Student: How can a binder grip a site where greasy helical side chains lie among lysines, an arginine and small polar groups? My target is a GAF domain-containing protein from Thalassotalea, and my starting design is an 84-residue minibinder.

Target: MDEITKLSMTISKPKQSVSGKLREICSTLHKLVPQANRVSLWSLNSTKDRIDCHLLIDKDGNVSQGFSLSKNDFPQYFDAIIKHQVVNACDARNNVATACFNKSYFEPNDIHSLLDYIIHHDFEPVGIICCEATGAVVEWQDSHINALKRVANISSIFFASDLQNLAS

Starting design: MEASLIYRDEEMKAYKVEYGGRSFLAILAKYRNSNGEERKKLYLIDLDDDEDSDDPLAEVDLPADVTEEEVLKVIEKLLDEVFQ

Here is the predicted structure of the unmutated complex.
């Protein structure tokens, strides 16, 4: 059984807890995108100007949550992710959409690459799923981009309403 | 039985299935068998199951060229066998 089929079976169950779905989504991405040192899932508020982290798992299995990023601080990123639904930033510190993160987000966390995808509910963006690489720039392969897209689409089917409720 | 396609990509399809007032998820996924032949596997998941189990209700091996009509008939037959 491949990882996406396993994810779909797990997060489709209504009795699965929201925290259980969050962990399954993030751990699945760590398996499918091994160059990602950080995987996180964020809700996007109704005015589309703030994202709130509900789970981050790093390569060592450390878990964190509860921090927020605002459009006021990171306008180029918010414009890009809302407009394009994806941000593929191999050299994220020099990318026009993501360089705004350098001082306050990338440098403190040693982040060099970013690959993010929108989660939708009823055609509205409600969240973002993030893969990030620390230590050095990585080149996101087509297989990594496709894996994130598939996970984002599955999450839009089975998790987006939970994520919208978390944002309220 | 009512069934609707809710997700598809190159590797899998997922159907939401209503049968006798219960809800199921049917996943049809591509795989290669031990001979290297492309085939499909159908997983049937009971969404109303009270047990905390990862196991599907049923798992069926199917030809690579199986049609949607054939998949839906297999799903209905499996549900008839379990809940008759």
């Amino acid at each position: 059984m491949d990882e996406i089929t396993k994810l779909s079976m797990t997060i489709s169950k209504p009795k699965q807890s929201v925290s259980g779905k969050l962990r399954e989504i993030c751990s699945t991405l760590h398996k499918l995108v091994p160059q990602a040192n950080r995987v996180s899932l964020w809700s996007l508020n109704s005015t589309k100007d703030r994202i709130d982290c509900h789970l981050l798992i790093d390569k060592d299995g450390n878990v964190s949550q509860g921090f927020s990023l605002s459009k006021n601080d990171f306008p180029q990123y918010f414009d890009a992710i809302i407009k394009h639904q994806v941000v593929n930033a191999c050299d994220a510190r020099n990318n026009v959409a993501t360089a705004c993160f350098n001082k306050s987000y990338f440098e403190p966390n040693d982040i060099h690459s970013l690959l993010d995808y929108i989660i939708h509910h009823d055609f509205e963006p409600v969240g973002i799923i993030c893969c990030e690489a620390t230590g050095a720039v990585v080149e996101w392969q087509d297989s990594h981009i496709n894996a994130l897209k598939r996970v984002a689409n599955i999450s839009s089917i089975f998790f987006a309403s939970d994520l919208q409720n978390l944002a309220s | 039985m009512e069934a609707s396609l809710i997700y598809r990509d190159e590797e899998m399809k997922a159907y939401k299935v209503e049968y006798g007032g219960r809800s199921f998820l049917a996943i049809l996924a591509k795989y290669r068998n031990s001979n290297g032949e492309e085939r499909k596997k159908l997983y049937l998941i009971d969404l109303d199951d009270d047990e905390d189990s990862d196991d599907p209700l049923a798992e069926v091996d199917l030809p690579a060229d199986v049609t949607e009509e054939e998949v839906l008939k297999v799903i209905e037959k499996l549900l008839d066998e379990v809940f008759q």

Tutor: It has to cover nonpolar surface while leaving polar groups with partners or water. All structures and binding effects here are model predictions, not experimental findings.

Student: Does A29S/R32I/D52V weaken the starting design's binding?

Tutor: No, it is predicted to strengthen it, making this the current lead. On the binder's third strand, Ala29 only grazes the target's Thr5, whereas serine's hydroxyl hydrogen-bonds to it. In the loop, Val52 gains packing against the target's Gln16. Position 32 makes no lasting contact either way, and no substitution can be credited alone.

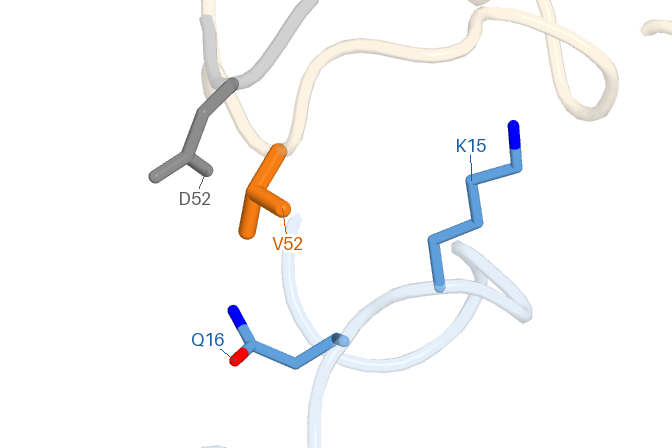
D52V beside the target's Lys15 and Gln16, with the old side chain gray, the new one orange and target residues blue. Here and below, any dashes link polar atoms that lie close in one sampled model; some don't hold up in repeat predictions, and the text doesn't count them.

Student: Does adding A14L/D54S favor or disfavor binding?

Tutor: It favors predicted binding, and both substitutions join the current lead. On the second strand, Leu14 reaches the target's Phe158, which alanine does not, plausibly burying more hydrophobic surface. Loop position 54 switches its hydrogen bond from the target's Thr10 to Lys13.

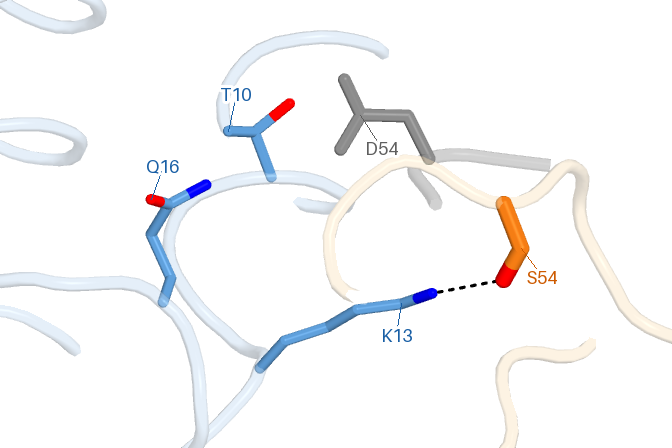
D54S with the target's Thr10, Lys13 and Gln16.

Student: Might M12L/D49S bind more poorly?

Tutor: No, predicted binding is similar, so the current lead stays. The binder's Met12 packs against the target's Ile4 and Ile154, which leucine merely brushes, suggesting that this packing is dispensable. Loop position 49 remains marginal.

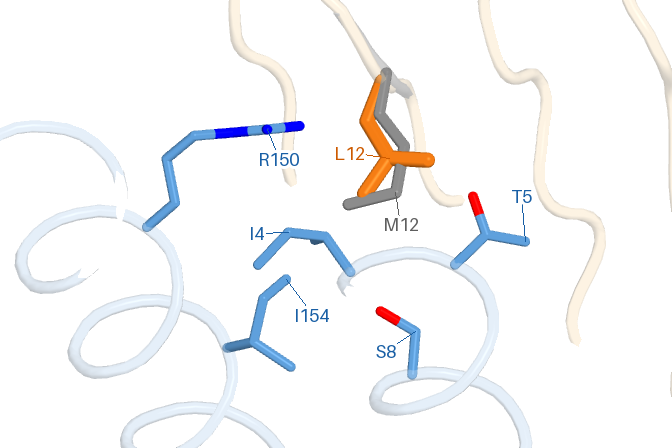
M12L with the target's Ile4, Thr5, Ser8, Arg150 and Ile154.

Student: Would I45Q/V52Q bind any differently?

Tutor: Essentially no differently, in the model, and it is not kept. On the fourth strand, Gln45 preserves isoleucine's packing on the target's Met9 and Lys13, adding hydrogen bonds to Ser12 and the Met9 backbone. Gln52 loses most of valine's contact, so gains and losses may cancel.

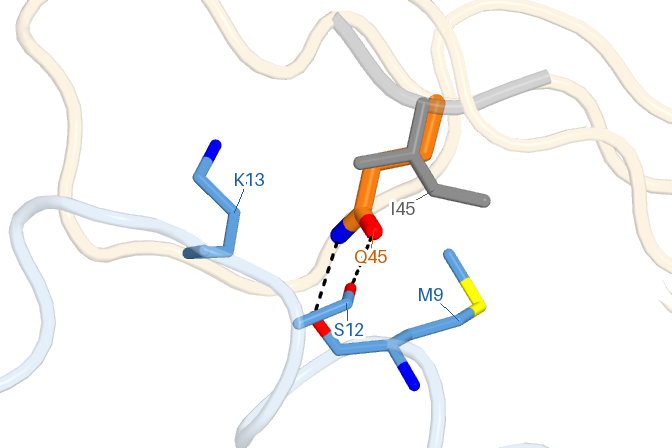
I45Q with the target's Met9, Ser12 and Lys13.

Student: Does I6L/I27M improve binding, or is it a liability?

Tutor: Neither; it is predicted to be neutral, and the current lead stands. Leu6 on the first strand still meets the target's Phe158, and Met27 on the third still covers Thr5, Ser8 and Met9. Similar nonpolar side chains appear to do the same job.

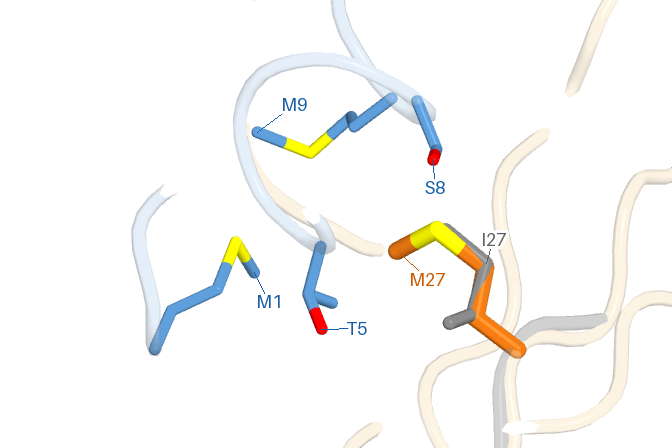
I27M with the target's Met1, Thr5, Ser8 and Met9.

Student: Does M12D/E51W weaken binding?

Tutor: Yes, the model says it does, so it is dropped. Asp12 trades methionine's packing for a salt bridge with the target's Arg150, and the loop's Trp51 gains a backbone hydrogen bond to Lys13. The binder's Ile27 also loses contact with the target's Ser8 and Met9. Placing a charge beside hydrophobic surface may cost more than the bridge repays, though tryptophan could also be responsible.

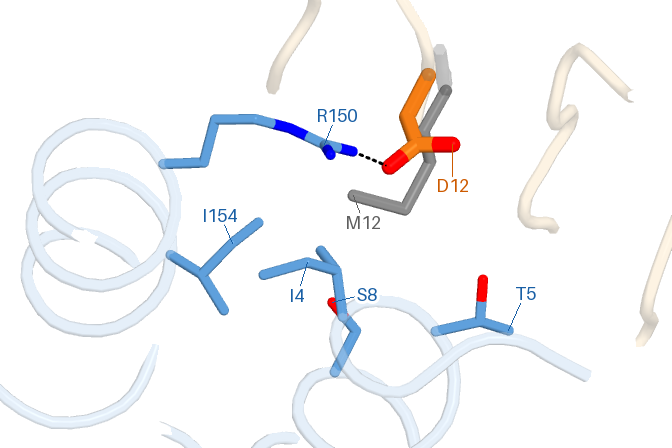
M12D with the target's Ile4, Thr5, Ser8, Arg150 and Ile154.

Student: Comment on whether D9E/I27M/L47I favors binding.

Tutor: It strongly disfavors predicted binding and is discarded. On the first strand, Glu9 keeps aspartate's salt bridge to the target's Arg150. Met27 loses the target's Met9, and the loop's Ile47 gives up most of leucine's packing on Ser12 and Pro14. An earlier candidate tolerates I27M, so suspicion falls on the other substitutions, but the contacts hardly explain so large a loss.

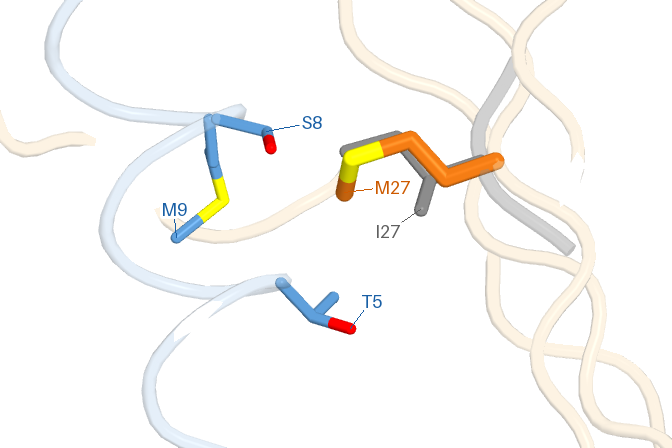
I27M with the target's Thr5, Ser8 and Met9.

Student: Might I27Y/D49H/E51P be expected to bind more poorly?

Tutor: Yes, far poorer binding is expected, and the current lead remains. Tyr27 keeps isoleucine's contacts and adds hydrogen bonds to the target's Ser12 and Ser8 backbone, but the binder's Ile6 and Met12 lose their hydrophobic packing. The bulky ring may prop the surfaces apart. Alternatively, proline may distort the loop, where positions 49 and 51 lose their faint contacts.

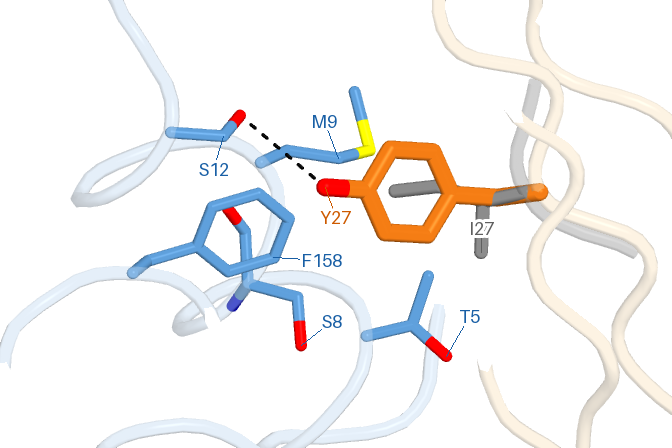
I27Y with the target's Thr5, Ser8, Met9, Ser12 and Phe158.

Student: Would Y43K/E51K change binding?

Tutor: Not appreciably, by prediction, so it is left aside. On the fourth strand, Lys43 packs on the target's Met1 and Thr5 as tyrosine does, and also reaches Met9. Its long carbon chain can apparently stand in for the ring. Lys51, like glutamate, scarcely meets the target.

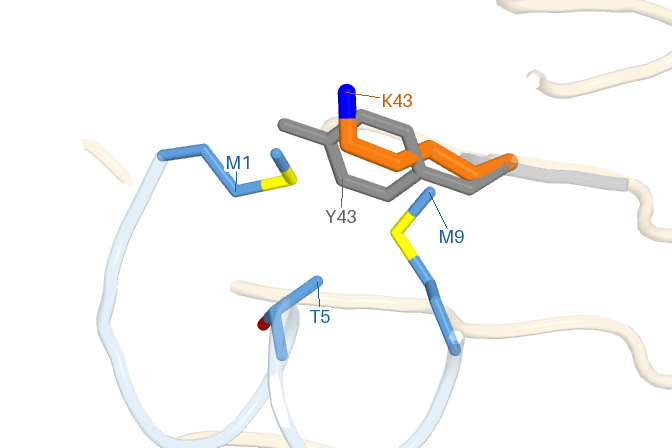
Y43K with the target's Met1, Thr5 and Met9.

Student: Is D9N/M12Y/D50T an improvement or a liability?

Tutor: It is a large predicted liability and is not adopted. Uncharged Asn9 and Thr50 lose the aspartates' salt bridges to the target's Arg150 and Lys15, respectively, while Tyr12 keeps Ile4 but loses Ile154. The binder's Glu11 takes up a bridge to Arg150 without rescuing the candidate. Lost charge pairing is a plausible cause.

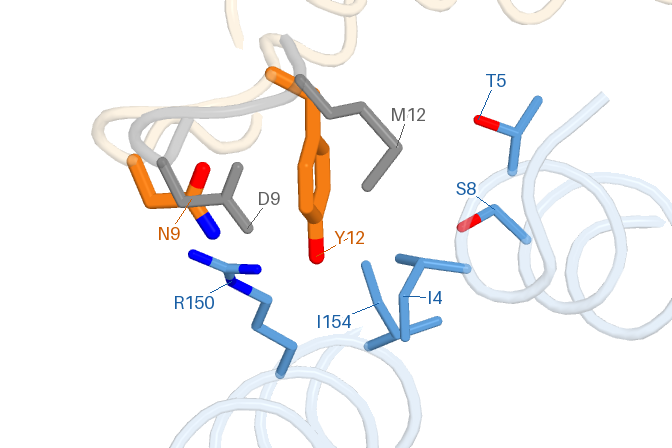
M12Y and D9N with the target's Ile4, Thr5, Ser8, Arg150 and Ile154.

Student: Does L25H/D50Q weaken binding?

Tutor: Yes, predicted binding falls, so the current lead holds. On the third strand, His25 retains leucine's contact with the target's Phe158 and hydrogen-bonds to Ser12, which the binder's Leu47 no longer packs against. Gln50 forfeits the Lys15 salt bridge. Either that loss or added polarity beside Phe158 could account for it.

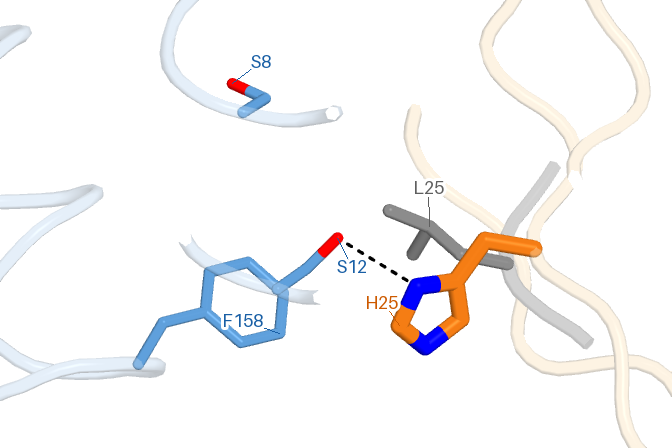
L25H with the target's Ser8, Ser12 and Phe158.

Student: Does I27V/E51D favor or disfavor binding?

Tutor: It does neither in the predictions, and the current lead is unchanged. The smaller Val27 keeps only the target's Thr5, while Asp51 skims Lys13 as glutamate does. The binder's Leu14 now reaches the target's Ser8, perhaps compensating.

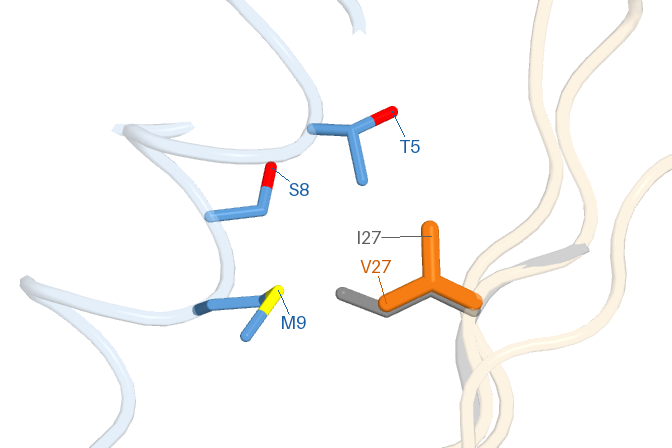
I27V with the target's Thr5, Ser8 and Met9.

Student: Might L14I/L25I bind more poorly?

Tutor: No, computed binding is similar, and it is not carried forward. Both isoleucines pack on the target's Phe158 as the leucines do, so hydrophobic character seems to matter more here than branching.

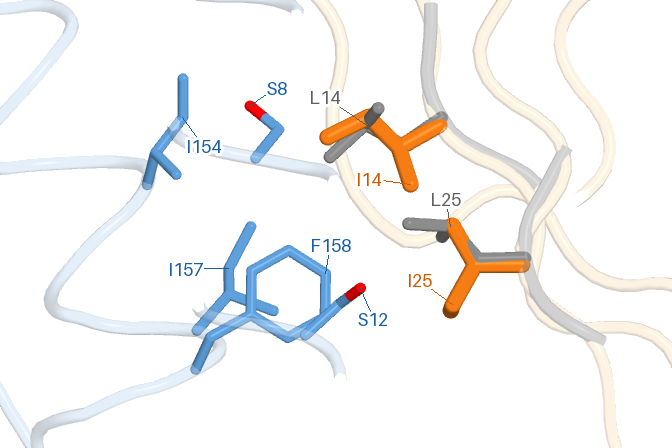
L14I and L25I with the target's Ser8, Ser12, Ile154, Ile157 and Phe158.

Student: Would D9Y/D49E bind differently from the current lead?

Tutor: Yes, far more weakly by prediction, so it is rejected. Tyr9 packs on the target's Asn146, Lys149 and Arg150 and hydrogen-bonds to Asn146, but cannot form aspartate's salt bridge. Glu49 gains a bridge to the target's Lys13, while the binder's Ile6 loses Phe158. Every candidate replacing Asp9 fares much worse, even with glutamate, hinting that both charge and length matter, although none changes it alone.

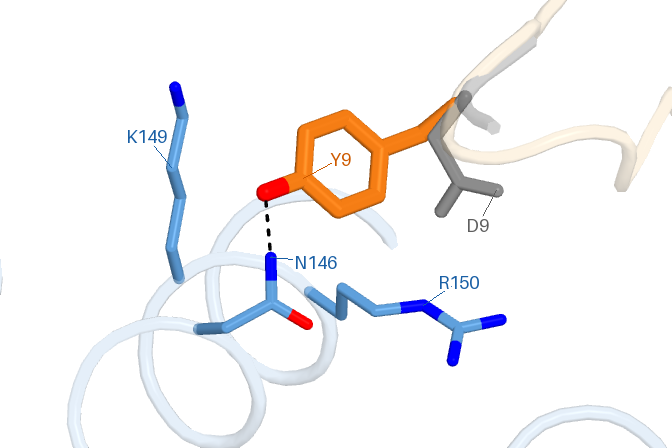
D9Y with the target's Asn146, Lys149 and Arg150.

Student: Does S23N/I27A/E51D improve binding, or is it a liability?

Tutor: Neither; the prediction is neutral, and the current lead continues. Ala27 surrenders nearly all of isoleucine's packing, while the binder's Met12 and Leu14 pick up the target's Thr5 and Ser8, respectively. Position 23 stays clear of the target and 51 remains peripheral. Filling the space at 27 seems optional.

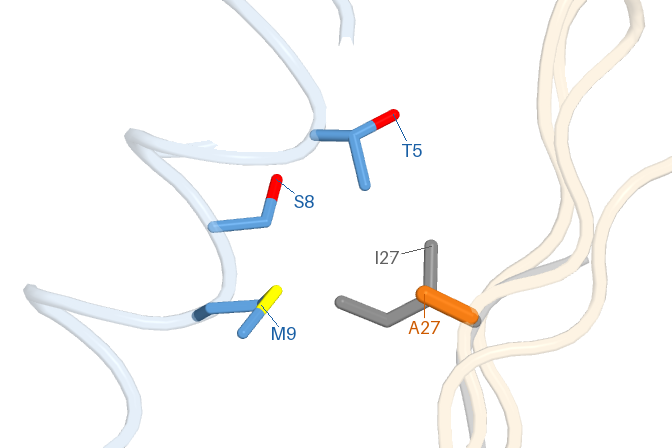
I27A with the target's Thr5, Ser8 and Met9.

Student: Does L14S/L47M weaken binding?

Tutor: Yes, it is modeled as weaker and is dropped. Small, polar Ser14 loses leucine's contact with the target's Phe158, and Met47 keeps Ser12 but loses Pro14. That fits a need for hydrophobic bulk at 14, though Met47 may share the blame.

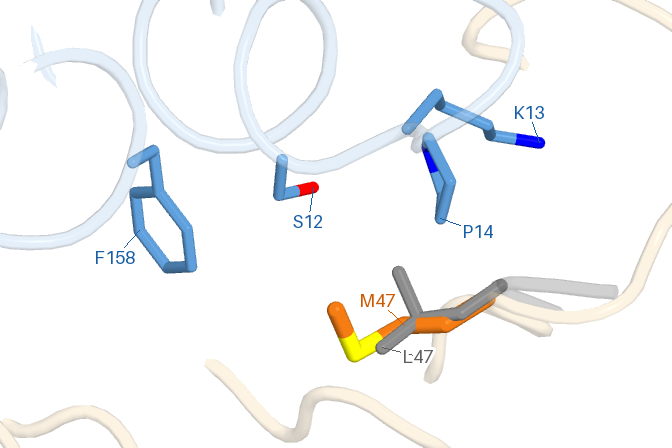
L47M with the target's Ser12, Lys13, Pro14 and Phe158.

Student: Comment on whether I45K/E51D favors or disfavors binding.

Tutor: It favors predicted binding and becomes the current lead. Lys45 retains isoleucine's packing on the target's Met9 and Lys13. Asp51, along with the binder's Asp46 and Asp49, gains backbone hydrogen bonding to Lys13, while Ser54 loses its bond there. E51D also appears in neutral candidates, which points toward Lys45 or the pairing. Perhaps lysine helps organize the acidic loop.

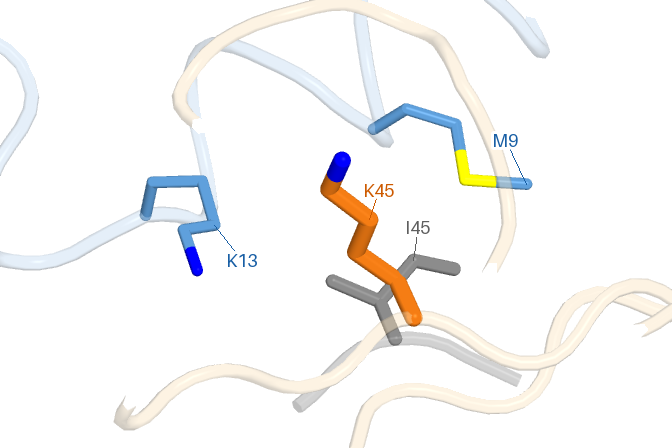
I45K with the target's Met9 and Lys13.

Student: Which design is best overall?

Tutor: That last candidate, which carries A14L/A29S/R32I/I45K/E51D/D52V/D54S. It is predicted to bind far better than the start, with a confidently modeled interface.

Final design: MEASLIYRDEEMKLYKVEYGGRSFLAILSKYINSNGEERKKLYLKDLDDDDVSSDPLAEVDLPADVTEEEVLKVIEKLLDEVFQ

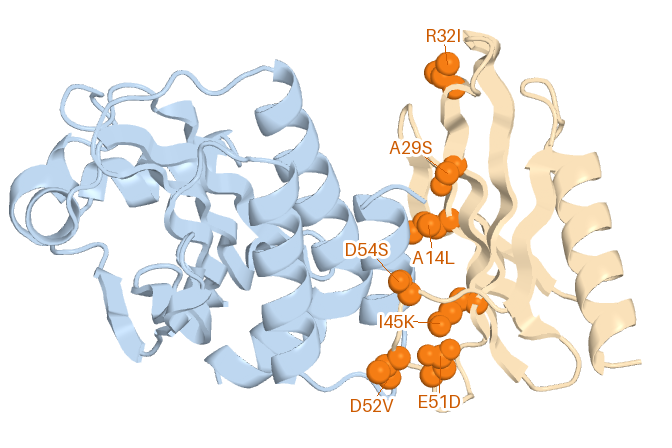
The final complex, with the target pale blue, the binder pale orange and side chains that differ from the start as orange spheres.

Student: What does this target want from a binder?

Tutor: The predictions favor nonpolar side chains at binder positions 6, 14 and 25 around the target's Phe158, with leucine or isoleucine serving equally. The binder's Tyr7, never varied, covers Asn153, Ile154 and Ile157. Along the target's first helix, the best design has a hydroxyl at 29 and long side chains at 43 and 45, which need not be wholly nonpolar. Position 27 tolerates small or medium nonpolar residues.

The predictions also favor keeping the binder's Asp9 against Arg150, Asp50 against Lys15 and Leu47 against Ser12, within a loop that hydrogen-bonds to Lys13. They argue against replacing those residues, or introducing aspartate at 12, serine at 14, histidine at 25 or tyrosine at 27, although each warning comes from combined substitutions. An extra hydrogen bond or salt bridge does not by itself promise better predicted binding.